Client: The target is a bacterial enamine/imine deaminase, with this sequence: MRKIQVKDVPEPKGHYTPAIESGGLVFASGMLPVDLGTGAPIMGSFEEQLEVLFFNLGALLKSAGCTKDDVVKITAYISDIALWARFNAAYSAFFEGHKPARTVVPLGGKLHYGLDVEIEFVAERR

The starting minibinder is: SELEEALRIVQAARRRLEPIVDAAMRALGSSPDDDLSEDLRLLRVLRATRRIERELEARIAAQ

A model of the two together, with the target as the first chain:
């Protein structure tokens, strides 16, 4: 088992690890659209939240020694079903031709800090 | 006005930054050896530019 930490990002203060590699797989904690350096939540549009969220996803993948093509499972949480199409547009742009197994859960309520989206993933170390 | 000229300048900066950041985001996660520090800096500048734009728009609307 190997704990994964994004370089130059403070360790989380909560009782969790950003990602863990075990058995050839990488298990990522839910990521929120927060600035990686400051931890400040993104107080902009849903598209601005998505932009930062996918940056954070890419950063964690890099720290795990993975690429987006190594992602096997995505679970996404959105605050409102009305955001589905806008979420899917950014998601498709990030993954391009790669199609992970996917679940998207509309919560009917805001995530931590009043944010609208959170993603967790499983990736394969190759 | 001074505010309207400032808004035009900020909008021009945003329009130049957006395709650069979009290209970096599309490349993000494509190689485990990528240096993300430059991309983070660019993303932060774009976000700050958008915030300033919204503040200027609000001030103009309040005139």
């Amino acid at each position: 088992m190997r704990k994964i930490q994004v370089k130059d990002v403070p360790e989380p203060k909560g009782h969790y690890t950003p990602a863990i590699e075990s058995g050839g797989l990488v298990f990522a904690s839910g990521m929120l659209p927060v600035d990686l350096g400051t931890g400040a939540p993104i107080m902009g549009s849903f598209e601005e939240q998505l932009e930062v969220l996918f940056f954070n996803l890419g950063a964690l993948l890099k720290s795990a020694g993975c690429t987006k093509d190594d992602v096997v499972k995505i679970t996404a949480y959105i605050s409102d079903i009305a955001l589905w199409a806008r979420f899917n547009a950014a998601y498709s742009a990030f993954f391009e031709g790669h199609k992970p197994a996917r679940t998207v859960v509309p919560l009917g309520g805001k995530l931590h800090y009043g944010l609208d989206v959170e993603i967790e993933f499983v990736a394969e170390r190759r | 006005s001074e505010l309207e000229e400032a808004l035009r300048i900020v909008q021009a900066a945003r329009r130049r930054l957006e395709p650069i950041v979009d290209a970096a985001m599309r490349a993000l996660g494509s190689s485990p050896d990528d240096d993300l520090s430059e991309d983070l800096r660019l993303l932060r500048v774009l976000r700050a530019t958008r915030r300033i734009e919204r503040e200027l728009e609000a001030r103009i609307a309040a005139q």

Consultant: All structures and binding effects here are model predictions, so experiments might show something different.

Client: What does Arg44→His do in the binder?

Consultant: Predicted affinity is essentially unchanged, so the starting design remains the parent, the one on which new variants are built. Arg44, in the binder's second helix, forms a salt bridge with target Asp35. Histidine rests against the same aspartate and hydrogen-bonds to it, apparently an even trade.

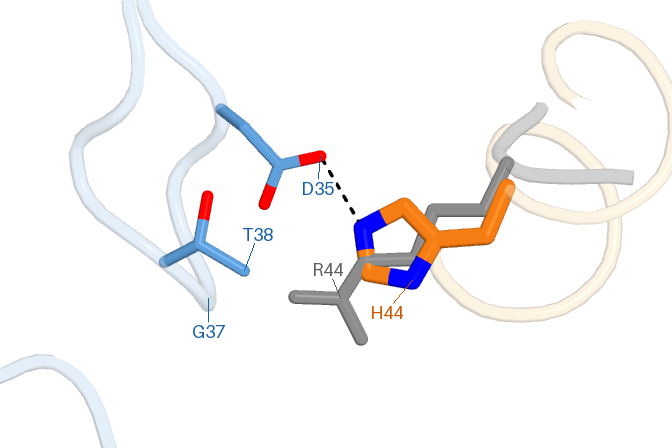
Arg44→His near target Asp35, Gly37 and Thr38, with the old side chain gray, the new one orange and target residues blue. In every panel, a dashed line is a polar contact in that particular model; the text follows the consensus of the predictions, so the two can differ.

Client: What about Met25→Ile/Leu28→Met/Leu36→Phe?

Consultant: Predicted affinity increases greatly, and this variant becomes the parent. In the first helix, Ile25 keeps methionine's contacts with target Glu51, Phe54 and Phe55. Met28 covers target Phe55 and Gly58, as leucine does, and extends to Ala59 and Lys62. In the loop, Phe36 retains target Ala59 and Lys62 while adding Val6, Phe55 and the target's own Leu36. A backbone hydrogen bond to Lys62 also shifts from binder Asp34 to Ser31. Fuller coverage of a largely nonpolar patch probably explains the gain, though this variant alone cannot apportion the credit.

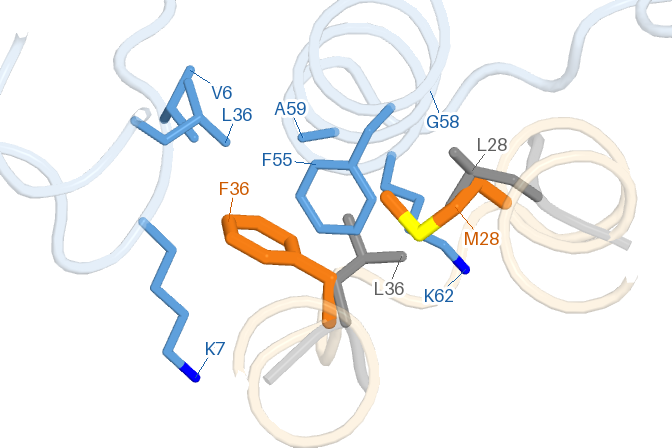
Leu36→Phe and Leu28→Met among target Val6, Leu36, Phe55, Gly58, Ala59 and Lys62.

Client: How does Asp33→Ser/Arg44→Phe/Arg54→Met fare?

Consultant: It comes out behind in the prediction. Ser33 preserves the loop's backbone hydrogen bond to target Lys62, but the second helix loses its salt bridges to target Asp35 and Glu48, and neither Phe44 nor Met54 finds a lasting partner. Removing positive charges opposite acidic residues is a likely cost, despite a new salt bridge from binder Asp34 to target Lys7.

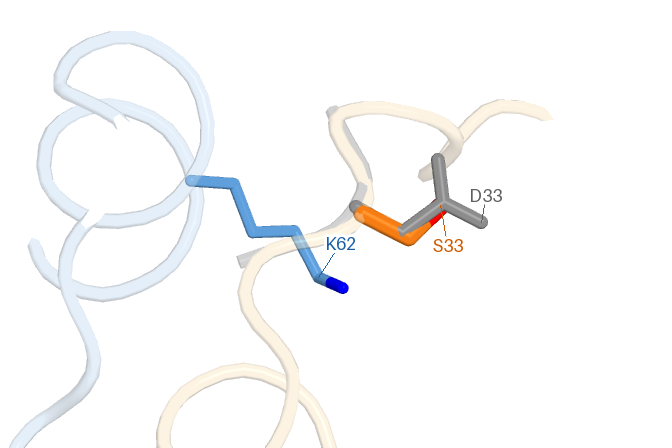
Asp33→Ser beside target Lys62.

Client: And Met28→Asp/Phe36→Tyr/Arg50→Tyr?

Consultant: This is computed to be strongly unfavorable. The binder cannot be placed reliably, so its new contacts are unknown. I suspect that aspartate is costly to bury where Met28 lies against target Phe55 and Ala59, and tyrosine cannot reproduce Arg50's salt bridges to target Glu48 and Glu51.

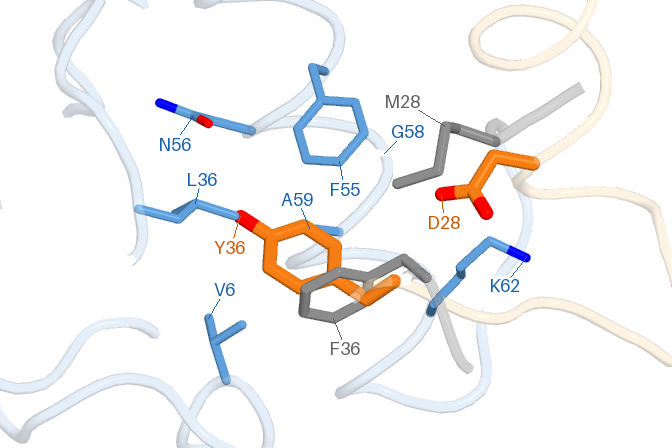
Phe36→Tyr and Met28→Asp laid onto the parent's pose, near target Val6, Phe55, Ala59 and Lys62.

Client: What happens with Met28→Gly alone?

Consultant: Predicted affinity decreases. Methionine spans target Phe55, Gly58, Ala59 and Lys62, whereas glycine only grazes Gly58. Binder Ser31 and Asp33 also lose their backbone hydrogen bonds to Lys62, suggesting that Met28 both covers the target helix and helps position the neighboring loop.

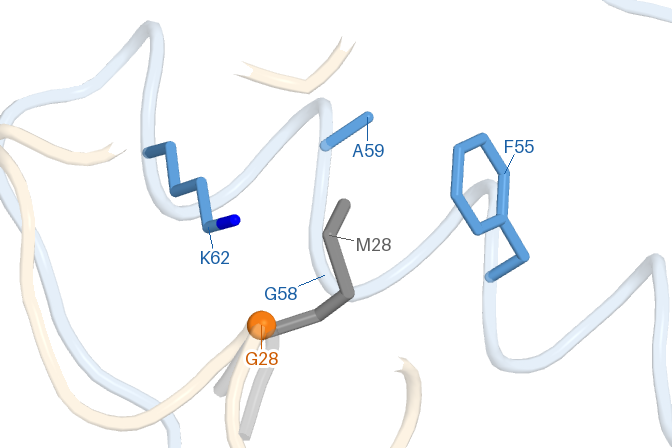
Met28→Gly opposite target Phe55, Gly58, Ala59 and Lys62.

Client: How about Gly29→Ser/Ser31→Asn/Leu40→Pro?

Consultant: The variant falls far behind in the prediction, with no dependable bound arrangement. In the parent, Gly29 hydrogen-bonds backbone to backbone with target Lys68, Ser31's backbone bonds to target Lys62, and Leu40 meets target Phe55. Proline lacks the amide hydrogen that helices rely on and may distort the second helix, although the other substitutions could contribute.

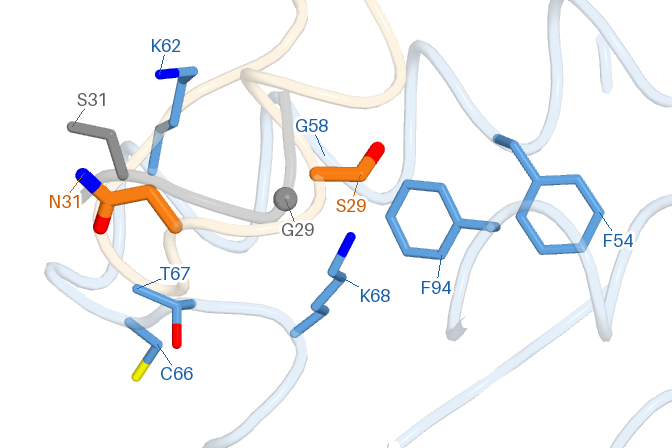
Gly29→Ser and Ser31→Asn laid onto the parent's pose, near target Lys62, Thr67, Lys68 and Phe94.

Client: What does the reversion Phe36→Leu show?

Consultant: It is computed to be unfavorable. Leucine still touches target Phe55 and Ala59 but gives up the target's Val6, Leu36 and Lys62, and binder Ser31 loses its hydrogen bond to Lys62. This isolates a contribution from Phe36, whose broad ring seems to bridge the target's helix and nearby loops.

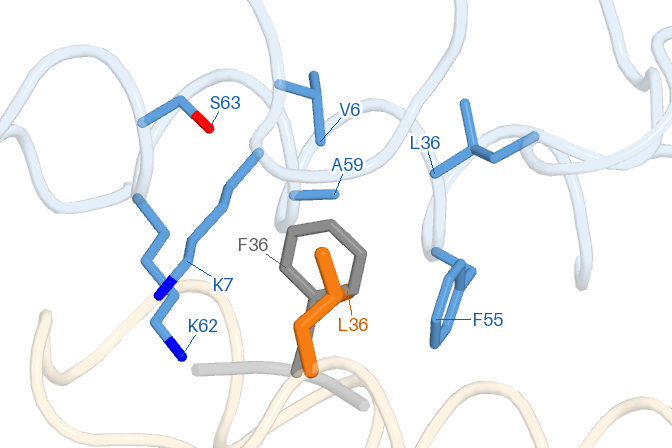
Phe36→Leu among target Val6, Leu36, Phe55, Ala59 and Lys62.

Client: And Arg50→Tyr by itself?

Consultant: Predicted affinity goes down. Tyrosine lies against target Glu48 and Glu51 and hydrogen-bonds to Glu51, but arginine forms salt bridges with both. Binder Glu18 and Asp22 also end up near Glu51, like charge facing like charge. This acidic patch appears to prefer a cation to a neutral hydrogen-bond donor.

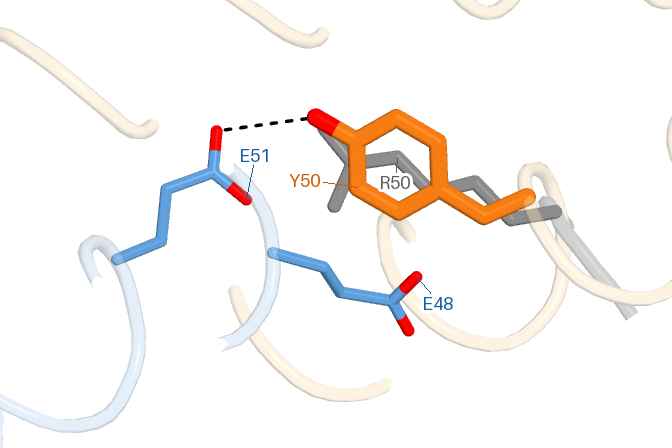
Arg50→Tyr facing target Glu48 and Glu51.

Client: Where does Ser30→Gly/Leu46→Gln/Arg50→His land?

Consultant: Far behind the parent in the prediction. Binder positions 30 and 46 only brush the target, before and after. His50 stays against target Glu48 but, being shorter and mostly neutral, replaces neither of arginine's salt bridges. That loss plausibly matters, and glycine may also loosen the end of the first helix.

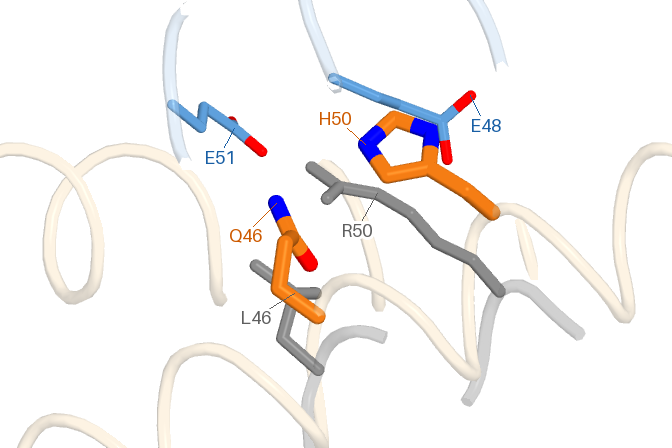
Arg50→His and Leu46→Gln near target Glu48 and Glu51.

Client: What is the effect of Leu40→Ile?

Consultant: It lowers predicted affinity. Both side chains contact target Phe55, and the variant even adds contacts from binder Ile25 to target Phe94 and from binder Asp34 to target Lys7, so the contacts do not explain the result. Isoleucine's branching next to the backbone may suit this helical site less well.

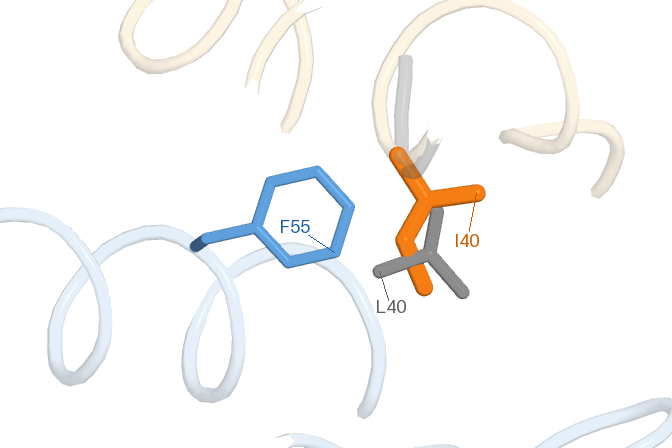
Leu40→Ile beside target Phe55.

Client: What about Phe36→Tyr/Leu43→Ile/Arg44→Gln?

Consultant: The combination is computed to be unfavorable. Tyr36 keeps most of phenylalanine's contacts, losing target Lys62 but hydrogen-bonding to the backbone of target Lys7. Ile43 retains target Glu51 and Val52 but loses Phe55, and Gln44 turns the salt bridge with target Asp35 into a hydrogen bond. Since histidine makes a similar trade at 44 without penalty, the other substitutions are likelier causes, though neither is isolated.

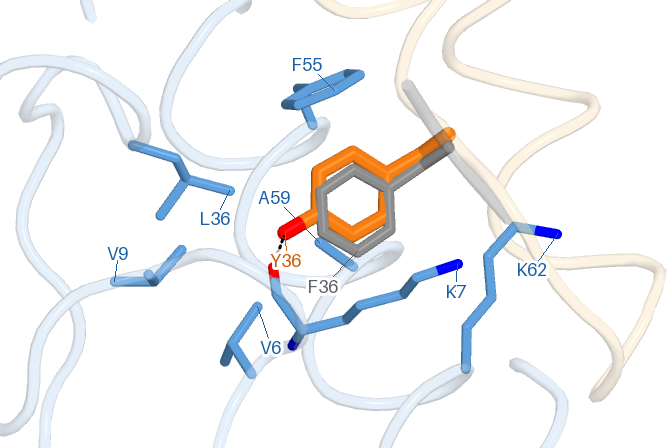
Phe36→Tyr among target Val6, Lys7, Leu36, Phe55, Ala59 and Lys62.

Client: And Asp34→Leu/Leu40→Asn/Arg54→Ala?

Consultant: Predicted affinity decreases. Asn40 still meets target Phe55, but sets a polar amide against the ring, and Ala54 gives up the salt bridge to target Glu48. In the loop, Leu34 gains a backbone hydrogen bond to target Lys62 while Asp33 loses its own. Any of these changes could contribute.

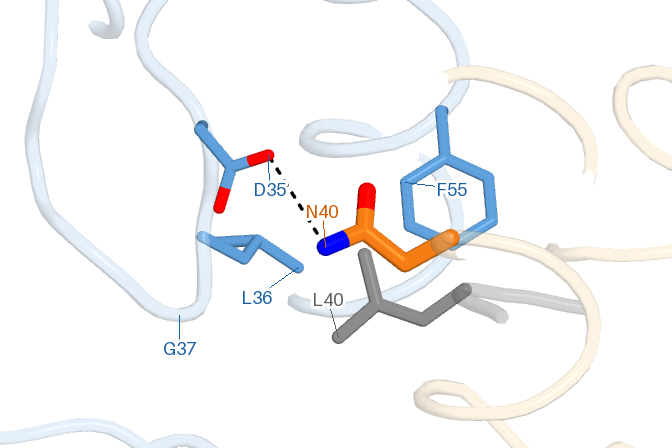
Leu40→Asn near target Asp35, Leu36, Gly37 and Phe55.

Client: How does Gly29→Ala do?

Consultant: It comes out ahead in the prediction and becomes the parent. Alanine keeps the backbone hydrogen bond with target Lys68, and its methyl group nestles against that lysine and target Phe94. Binder Ile25 now also reaches Phe94, and binder Arg26 meets target Glu96. The methyl probably fills a small gap, and alanine's preference for helices may steady the end of the first helix.

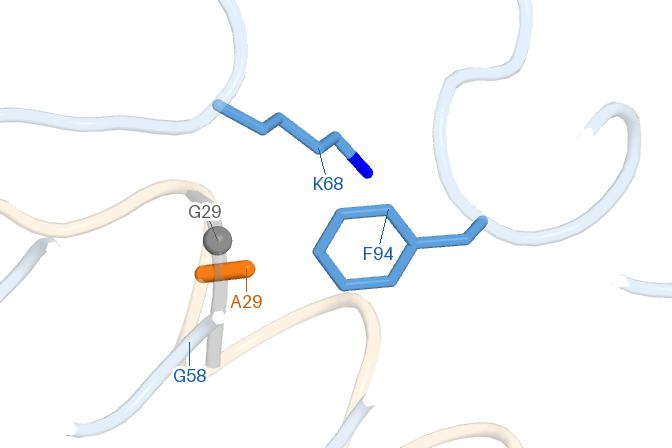
Gly29→Ala near target Gly58, Lys68 and Phe94.

Client: What comes of Ile20→Leu/Ser31→Gly/Asp33→Glu?

Consultant: Predicted affinity decreases sharply from the new parent. Binder position 20 stays out of the interface, and both loop positions keep their backbone hydrogen bonds to target Lys62. However, Glu33 lacks aspartate's salt bridge to that lysine, and binder Asp34 and Phe36 no longer lean on target Lys7. A longer acid and a flexible glycine may unsettle the loop, though the contacts only partly account for so large a drop.

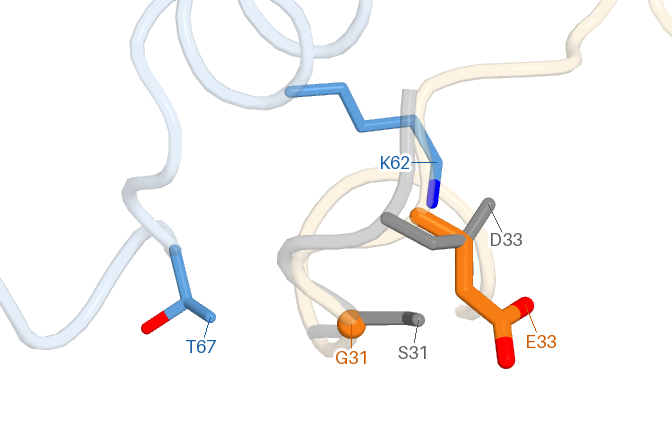
Ser31→Gly and Asp33→Glu near target Lys62 and Thr67.

Client: What about Ser30→Asn?

Consultant: It is computed to be unfavorable. Serine only skims target Thr67 and Lys68, while asparagine hydrogen-bonds to Lys68. Meanwhile, binder Arg26 loses contact with target Glu96, and binder Met28 loses a backbone hydrogen bond to target Lys62. A new bond at the rim, where water competes, may be worth less than the contacts it displaces.

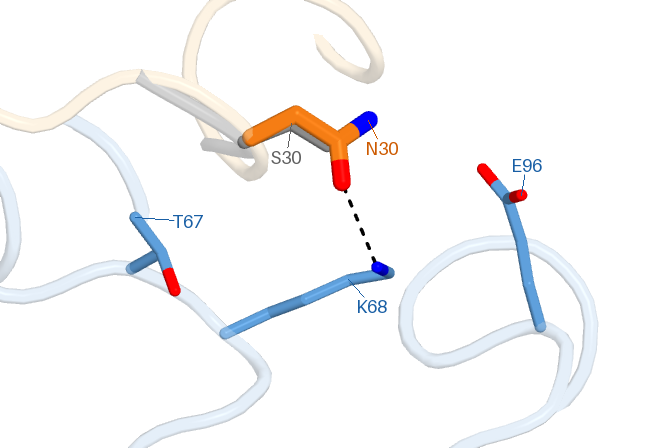
Ser30→Asn beside target Thr67, Lys68 and Glu96.

Client: How does Asp22→Gln/Asp34→Thr/Arg47→Leu compare?

Consultant: It ends up behind the parent in the prediction. Gln22 replaces a like-charge encounter with target Glu51 by a hydrogen bond, and Leu47 settles against target Glu48 and Val52. But the parent's salt bridges from Asp34 to target Lys7 and from Arg47 to target Asp35 both disappear, which may outweigh those gains.

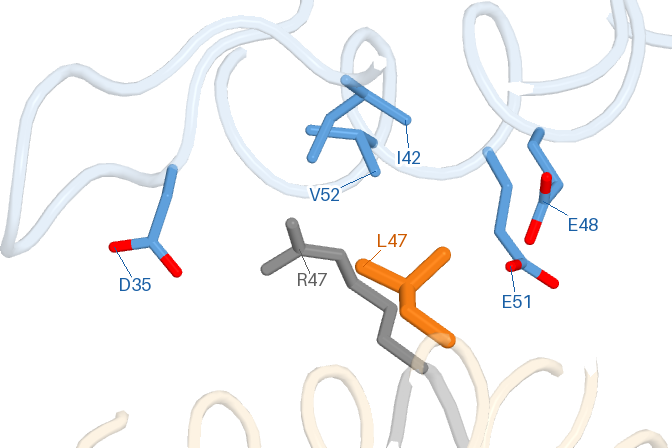
Arg47→Leu among target Asp35, Ile42, Glu48, Glu51 and Val52.

Client: And Ala29→Val/Leu43→Ile/Arg54→Val?

Consultant: Predicted affinity decreases greatly, and the binder's placement is too uncertain to read contacts from. Valine may be too bulky where Ala29 meets target Lys68 and Phe94. Isoleucine may disturb Leu43's fit against target Phe55, and Val54 cannot form a salt bridge with target Glu48. All three new residues also branch next to the backbone, which could weaken the helices.

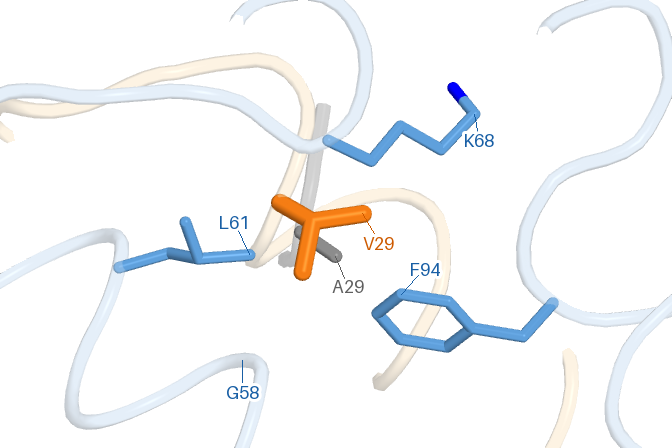
Ala29→Val laid onto the parent's pose, near target Gly58, Leu61, Lys68 and Phe94.

Client: Which design is best overall?

Consultant: The one carrying Met25→Ile/Leu28→Met/Gly29→Ala/Leu36→Phe. It comes out far ahead of the start in the prediction, with a confidently modelled interface. Its sequence is: SELEEALRIVQAARRRLEPIVDAAIRAMASSPDDDFSEDLRLLRVLRATRRIERELEARIAAQ

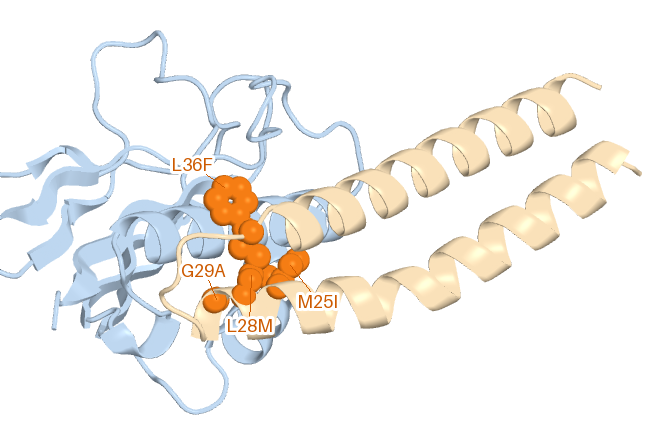
The whole final complex, with the target pale blue, the binder pale orange and side chains that differ from the start as orange spheres.

Client: So what does this target want from a binder?

Consultant: The predictions favor broad nonpolar coverage around target Phe55, supplied by binder Ile25, Met28, Phe36, Leu40 and Leu43. Single substitutions support methionine over glycine at 28, phenylalanine over leucine at 36, and leucine over isoleucine at 40, while Ile25's own contribution is unresolved. At binder position 29 they favor alanine over glycine, probably because it reaches target Phe94 while preserving the backbone bond to Lys68.

Around that core, they favor complementary charges. Binder Arg50 pairs with target Glu48 and Glu51 and has the clearest support. Binder Arg54 also pairs with Glu48, and Arg44 and Arg47 with target Asp35, though histidine serves about equally at 44 in the starting design. In the binder's loop, Asp33 and Asp34 face target Lys62 and Lys7, alongside backbone hydrogen bonds to Lys62.

The predictions disfavor variants that put polar residues in the core, swap the arginines for nonpolar residues, or introduce proline or valine into the contacting helices, although that evidence comes from combined substitutions. An added hydrogen bond is no assurance of higher predicted affinity when it costs a salt bridge or nearby packing.